User: What does the starting design look like, and how does it sit? The target is a Bacillales protein containing a prolyl 4-hydroxylase-type Fe(II)/2-oxoglutarate dioxygenase domain.

Target: MIPKDIFVVDGFYSNPEQVRSFALRADYTNFGDEQNFPGAESEKSFFSSNHKETFEKLIGKPIITKPDEYVFGKFRYSTKEDFAHTKVHLDHGVEWTGIIYLTKDEDCRGGLGIYRHKKTGLNKAPELYELETYHCTDICEFDGKYVYPDSKKEDAWEKIYEIPLKFNRLILFQGSKYFHGITEQFGNSINDARLTQNFFFQEKLR

Starting nanobody: QVQLQESGGGLVQAGGSLRLSCAASGNRYSLYVLGWYRQAPGKEREFVAAIKLDGTAFYADSVKGRFTISRDNAKNTVYLQMNSLKPEDTAVYYCASMSYEYWGQGTQVTVSS

The two are predicted to dock like this:
């Protein structure tokens, strides 16, 4: 069963074809072979107050959206030919990760994998009190010593869940806590490849 | 729009010092934690050091006490001061975001005996 703190919402946009049309026409920066995530990211963000309100309702908490500081509503695409240095990872500097899929259903392949780290037995990033066991004082130190070396090693990870790509589906989850990655690269161009809209944000402190 | 550019590599005698720089541009989320990784010929890329936006720094055990990471948030630049260099420190050094989404092109450090 998918954890309660991973939100999957089908039919997110009322007019998803218009959003896809914007994404297909957006200006992209292509990161090339030197980057960790595959493919390209749009130069501009596309969002409204409805995005913030919807995310707040889903998680039950107020959030901070700072598009000048966080990726909030930028499009990304990647094809089967795009290269990345890492596969399974944690997101840092943010608490929540949102992904809205804009790939048409007939082209969707794979999904978002959620993994267990075999060497440590962890299903999620260690809590602060658990870091001492790994001779670490911070999650960044843990990542550099344990996660990064195993990131591309398939045998280092056990896939616990896979949430399939689906047109107009939102996945909202704590990317800082779940070990995750793309399970399959596909497509030949922006028209038939993985096309997403990405959101990163933090909960508002009281 | 995230770009990371390393500089400062070169050839140095064992026991010497080098200072690497990483000029960063992009959104602040991608620059929240920046770090250095290195890859020697025939070896896997490995963690060297990382630094948070607030200046908190972390090191791999093999470089602790010899290397110091720092950052200038006004310039979005991260530095790696490498002292007491050993031949085993020879590698291409990469600046990266901690989420591994963004990497620089690398700068060669060669430590001769």
């Amino acid at each position: 069963m998918i954890p309660k703190d991973i939100f999957v919402v089908d039919g997110f946009y009322s007019n998803p074809e218009q959003v896809r049309s914007f994404a297909l026409r957006a200006d992209y920066t292509n990161f090339g072979d030197e980057q960790n995530f595959p493919g390209a990211e749009s130069e501009k963000s596309f969002f409204s107050s409805n995005h913030k309100e919807t995310f707040e309702k889903l998680i039950g908490k107020p959030i901070i959206t700072k598009p000048d500081e966080y990726v909030f509503g930028k499009f990304r695409y990647s094809t089967k030919e795009d290269f990345a240095h890492t596969k399974v990872h944690l997101d840092h500097g943010v608490e929540w990760t949102g992904i809205i899929y804009l790939t048409k259903d007939e082209d969707c392949r794979g999904g978002l994998g959620i993994y267990r780290h075999k060497k440590t037995g962890l299903n999620k990033a260690p809590e602060l009190y658990e870091l001492e066991t790994y001779h670490c004082t911070d999650i960044c130190e843990f990542d550099g010593k344990y996660v990064y070396p195993d990131s591309k090693k398939e045998d280092a990870w056990e896939k616990i869940y896979e949430i399939p790509l689906k047109f107009n589906r939102l996945i909202l989850f704590q990317g800082s806590k779940y070990f995750h990655g793309i399970t399959e690269q596909f497509g030949n161009s922006i028209n038939d490849a993985r096309l997403t809209q990405n959101f990163f944000f933090q909960e508002k402190l009281r | 729009q995230v770009q990371l550019q390393e500089s400062g590599g070169g050839l140095v005698q064992a026991g010497g010092s080098l200072r690497l720089s990483c000029a960063a541009s992009g959104n602040r989320y991608s620059l929240y934690v920046l770090g250095w990784y290195r890859q020697a010929p025939g070896k896997e890329r490995e963690f060297v050091a990382a630094i948070k936006l607030d200046g908190t720094a972390f090191y791999a055990d093999s470089v602790k006490g010899r290397f110091t990471i720092s950052r200038d948030n006004a310039k979005n630049t991260v530095y790696l001061q490498m002292n007491s260099l050993k031949p085993e420190d020879t590698a291409v050094y990469y600046c990266a975001s901690m989420s591994y989404e963004y990497w620089g092109q690398g700068t060669q450090v060669t430590v001769s005996s």

Model: All structures and effects here are model predictions, untested by experiment. Numbering runs sequentially along each chain, without an antibody scheme. CDR1 lies along target Glu69, CDR2 meets target Asp138, and CDR3 reaches target Phe31, Phe37 and His92. The framework also participates, packing against target Tyr148.

User: Would Tyr32 to Leu, Tyr100 to Trp and Tyr102 to Pro be worth keeping in the binder?

Model: No, predicted binding declines sharply. Originally, Tyr32 rests on target Gly93, Tyr100 hydrogen-bonds to target Asp143, and Tyr102 meets target Phe31 and Phe37. Proline would give up that aromatic packing, but this candidate has no reliable pose to inspect.

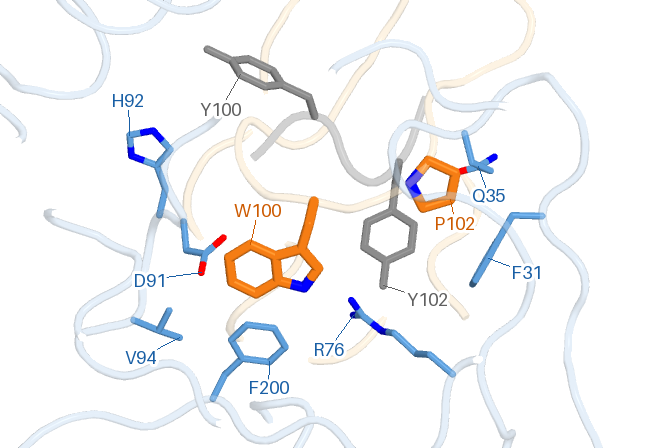
Tyr100 to Trp and Tyr102 to Pro near target Phe31 and His92, with old side chains gray, new ones orange and target residues blue. The close-ups each come from a single predicted structure, whose polar contacts are dashed; the text counts only contacts that most of the models share.

User: Would you expect Phe58 to Tyr with Tyr59 to Arg to loosen the hold?

Model: Yes, the modelled hold loosens greatly, leaving the placement uncertain. Phe58 sits against target Asp138, Cys140 and Glu141, where an added hydroxyl may fit poorly. Tyr59 only grazes the target, though arginine could also be responsible.

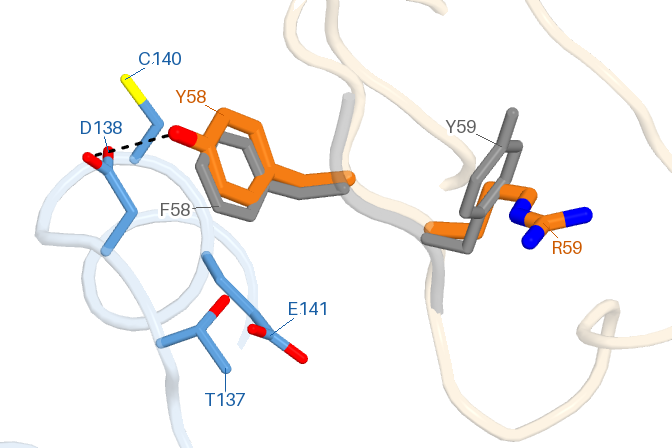
Phe58 to Tyr and Tyr59 to Arg near target Asp138, Cys140 and Glu141.

User: Do Arg28 to His, Val33 to Leu and Ser99 to Ile cost us anything?

Model: Yes, much predicted binding is lost, and no dependable pose emerges. Arg28 pairs its backbone with target Glu69, Val33 touches target Cys140, and Ser99 brushes target His92. Larger side chains at 33 and 99 might crowd the interface.

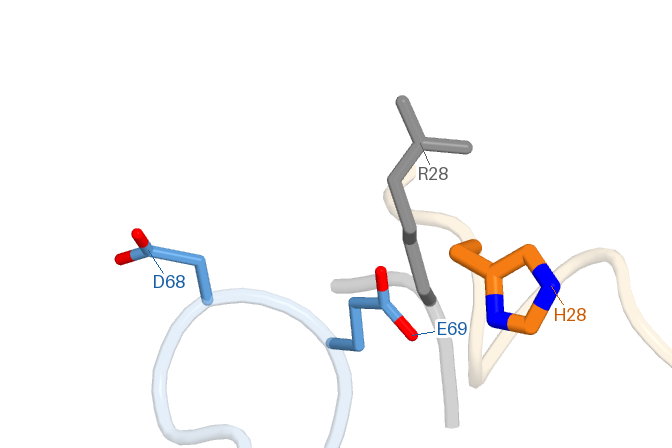
Arg28 to His beside target Asp68 and Glu69.

User: I'm considering ordering Tyr32 to His with Tyr100 to Leu. Is it better or worse than the incumbent?

Model: Worse; computed binding drops. His32 keeps no stable contact in place of tyrosine's with target Gly93. Leu100 finds target Phe200, but loses the packing on target His89 and Tyr148 and cannot supply the hydroxyl for target Asp143.

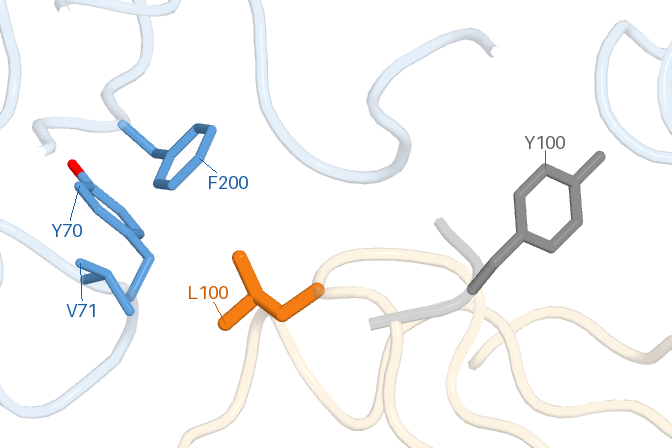
Tyr100 to Leu near target Tyr70, Val71 and Phe200.

User: How would Tyr32 to Asp, Val33 to Asp, Ser99 to Thr and Tyr100 to Phe affect complex formation?

Model: It is predicted to be strongly disfavoured, with no convincing arrangement. The aspartates replace residues packed against target Gly93 and Cys140, adding charge near an already acidic surface, which may hurt. Phe100 also lacks tyrosine's hydrogen-bonding hydroxyl.

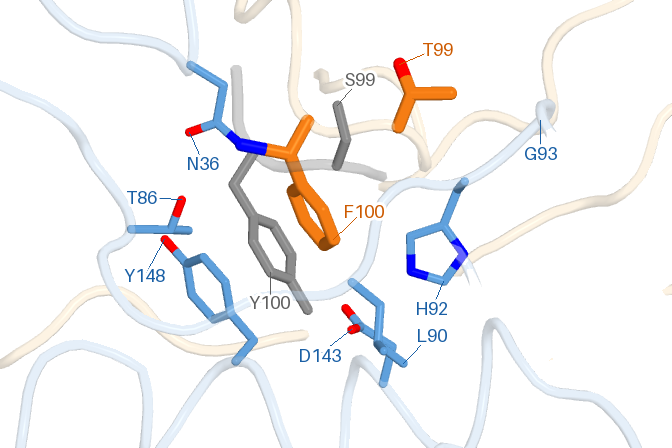
Tyr100 to Phe and Ser99 to Thr near target His92, Asp143 and Tyr148.

User: What do Tyr32 to Asn, Met98 to Gly, Tyr100 to Gly and Glu101 to Arg do to affinity?

Model: They greatly reduce predicted affinity, and the pose becomes unreliable. Glycine strips away Met98's packing on target His92, Cys140 and Asp143. Arg101 puts a positive charge where glutamate paired with target Arg76. Either could matter, as could losing the tyrosines.

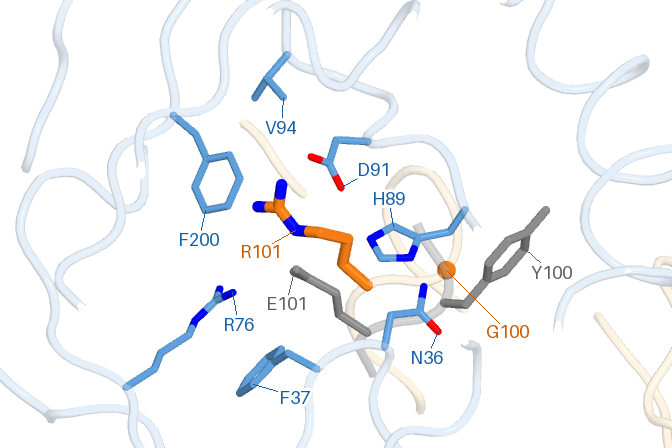
Glu101 to Arg and Tyr100 to Gly near target Arg76, His89 and Asp91.

User: Would Tyr29 to Gly, Leu53 to Arg, Tyr59 to His and Glu101 to Trp be worth adopting?

Model: Yes, predicted binding improves, making this candidate the incumbent. Glu101 had a salt bridge to target Arg76 but sat near the like-charged target Asp91. Trp101 instead lies against target Thr86 and His89 and hydrogen-bonds to the target's Leu90 backbone, plausibly a better match.

Gly29 gives up tyrosine's packing but retains the backbone bond to target Glu69, while binder Asn27 and Tyr32 gain contact with target Tyr70. Arg53 and His59 make no lasting contact. No single substitution can take the credit.

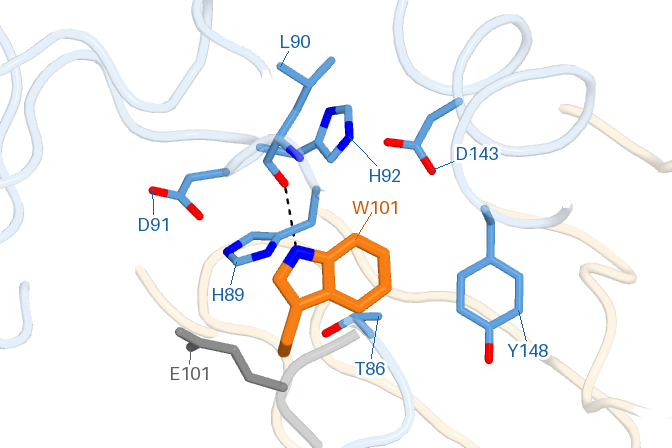
Glu101 to Trp among target Thr86, His89, Leu90 and Asp91.

User: Would Asn27 to Asp, Arg28 to Gly, Gly29 to Tyr and Ser99 to Ile loosen the hold?

Model: Yes, it is expected to loosen greatly, with no trustworthy pose. Arg28's salt bridge to target Glu69 goes, and Asp27 brings negative charge beside that glutamate. Isoleucine also removes the hydroxyl of Ser99, which in the incumbent bonds to the target's His92 backbone.

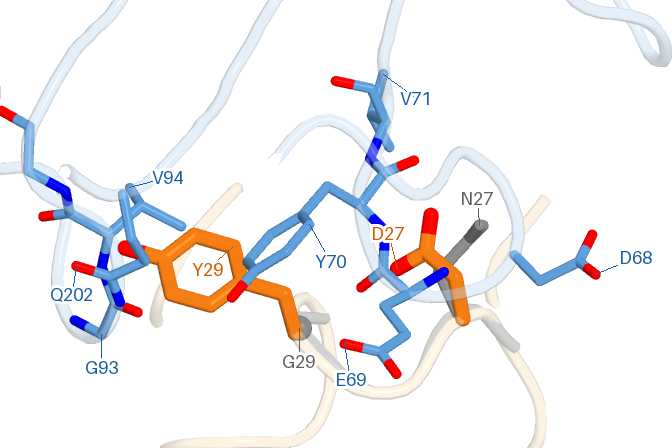
Gly29 to Tyr and Asn27 to Asp near target Glu69 and Tyr70.

User: Is there a cost to Ser99 to Ala, Tyr100 to Phe and Tyr102 to Arg?

Model: Yes, a large predicted one, and the placement is unresolved. Each substitution removes a hydroxyl from a hydrogen-bonding residue: Ser99 bonds to target His92, Tyr100 now to the target's Val71 backbone, and Tyr102 to target Glu41 and Arg76. Their combined loss may explain it.

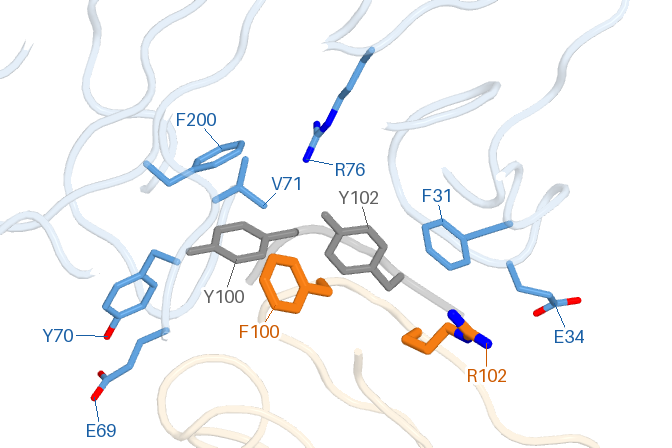
Tyr102 to Arg and Tyr100 to Phe near target Phe31, Val71 and Arg76.

User: Does Gly29 to Val with Tyr32 to Phe and Tyr102 to Asn bind better or worse than the incumbent?

Model: Much worse, by prediction. Val29 adds packing on target Glu69 and Tyr70, but Phe32 loses the hydrogen bond to target Tyr70. Asn102 merely skims target Glu34 and Gln35, abandoning tyrosine's aromatic and polar partners, a likely contributor.

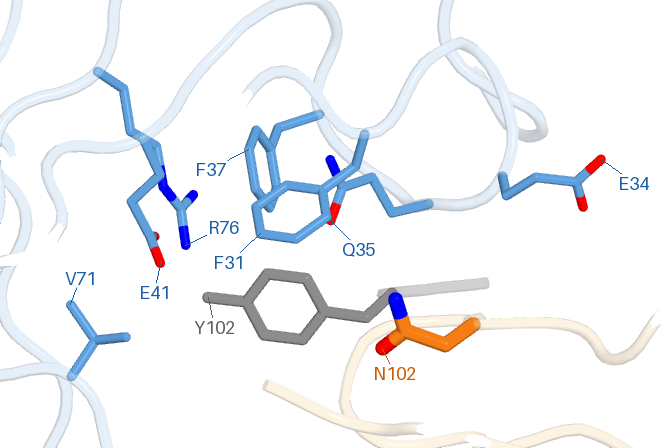
Tyr102 to Asn near target Phe31, Gln35 and Phe37.

User: What is the outlook for complex formation with Ser99 to Asn and Tyr100 to Gly?

Model: It is predicted to be disfavoured. Asn99 preserves the bond to target His92, but Gly100 loses tyrosine's contacts with target Val71, Val94 and Phe200. Binder Met98 also loses its backbone bond to target His92, and CDR1 its packing on target Tyr70, suggesting a wider shift.

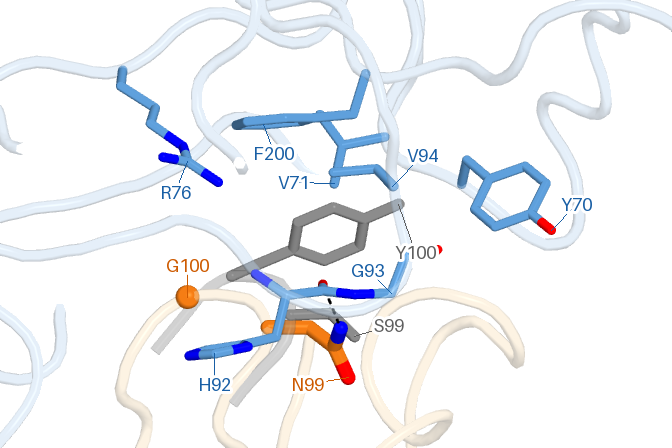
Tyr100 to Gly and Ser99 to Asn near target Val71, His92 and Phe200.

User: What happens to affinity with Phe58 to Lys and Ser99 to Leu?

Model: Predicted affinity falls steeply, with no credible pose. Lysine might seem suited to target Asp138 and Glu141, but it sacrifices the ring packed there. Leucine cannot make serine's side-chain bond to target His92, so either could be responsible.

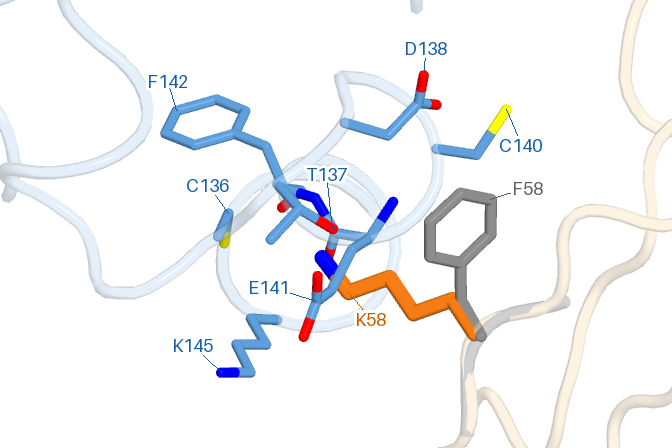
Phe58 to Lys near target Asp138, Cys140 and Glu141.

User: Would Arg28 to Tyr, Tyr32 to Ser and Thr56 to Arg be worth keeping?

Model: Yes, modelled binding improves, and this becomes the incumbent. Arg56 forms a salt bridge with target Asp138, where threonine had no steady contact. Tyr28 trades the salt bridge to target Glu69 for a backbone bond. Ser32 loses contact with target Tyr70, and binder Tyr102 its bond to target Arg76. The new charge pair may help, but these mixed changes do not fully explain the gain.

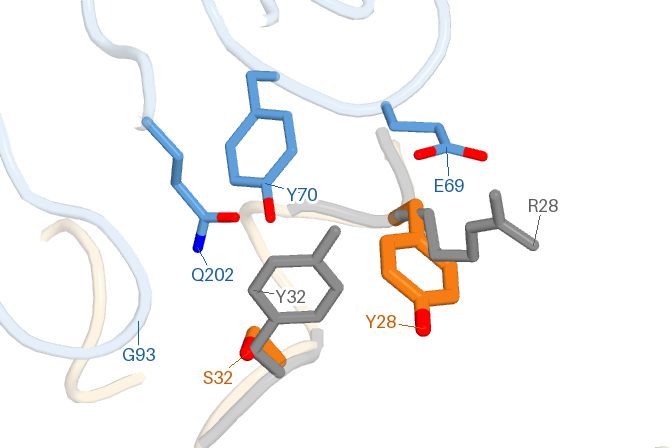
Arg28 to Tyr and Tyr32 to Ser near target Glu69, Tyr70 and Gly93.

User: Would you expect Tyr28 to Lys with Tyr100 to Gly to weaken the grip?

Model: No, the predicted grip tightens, and both carry forward. Lys28 keeps the backbone bond and packing with target Glu69. Gly100 gives up target Val71 and Phe200, and binder Arg56's salt bridge disappears, but binder Met98 gains packing on target Cys140 and Asp143. Glycine may let CDR3 settle differently. It also appears in earlier losing candidates, so its effect probably depends on the accompanying residues.

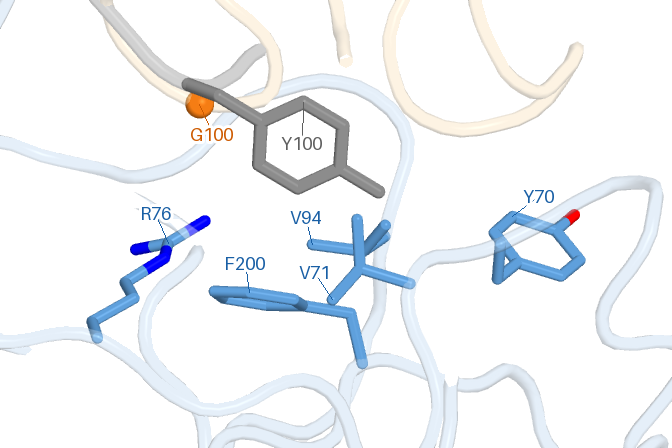
Tyr100 to Gly near target Val71, Val94 and Phe200.

User: Do Ser30 to Asn and Phe58 to Leu cost any binding?

Model: Yes, the computed loss is large and the pose indeterminate. Ser30 only brushes target Glu69 and Val71, while Phe58 rests on target Asp138. Leucine may not reproduce that flat contact, though asparagine's effect is not separated.

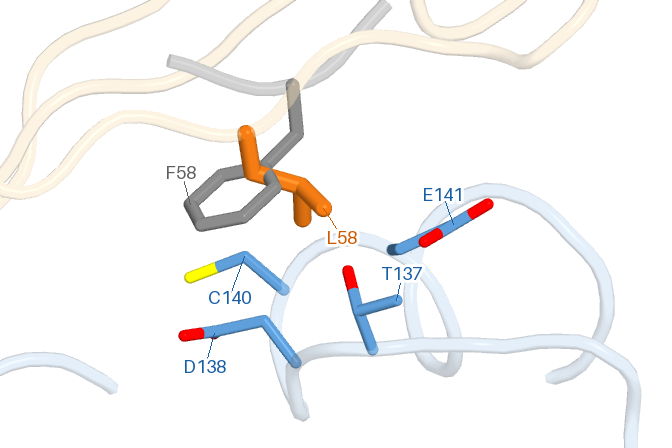
Phe58 to Leu near target Asp138 and Cys140.

User: Which design comes out best overall?

Model: The incumbent carrying Lys28, Gly29, Ser32, Arg53, Arg56, His59, Gly100 and Trp101. It is predicted to bind far better than the start, with a confidently modelled interface.

Final nanobody: QVQLQESGGGLVQAGGSLRLSCAASGNKGSLSVLGWYRQAPGKEREFVAAIKRDGRAFHADSVKGRFTISRDNAKNTVYLQMNSLKPEDTAVYYCASMSGWYWGQGTQVTVSS

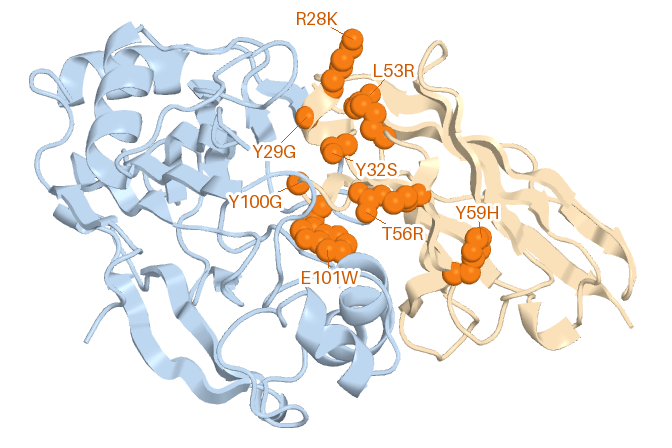
The final complex, with the target pale blue, the binder pale orange and side chains differing from the start as orange spheres.

User: What does this target want from a binder?

Model: The predictions favour a CDR3 with Met98 packed against target His92, Cys140 and Asp143, and a small hydrogen-bonding Ser99 at target His92. They favour a large aromatic Trp101 against target Thr86 and His89, and Tyr102, whose ring meets target Phe31 and Phe37 while it bonds to target Glu41 and Arg76.

Binder positions 28 and 29 hold target Glu69 through their backbones, with varied side chains tolerated at 28 and glycine favoured at 29. Binder Lys52 and Phe58 meet target Asp138, and framework Tyr37, Arg45 and Trp103 gather around target Tyr148. The tyrosines at binder positions 32 and 100 are dispensable in a suitable background.

The predictions discourage replacing binder Phe58, Ser99 or Tyr102, or adding acidic residues to CDR1. Every candidate doing so loses, although substitutions always come in groups, so each position's role remains an inference.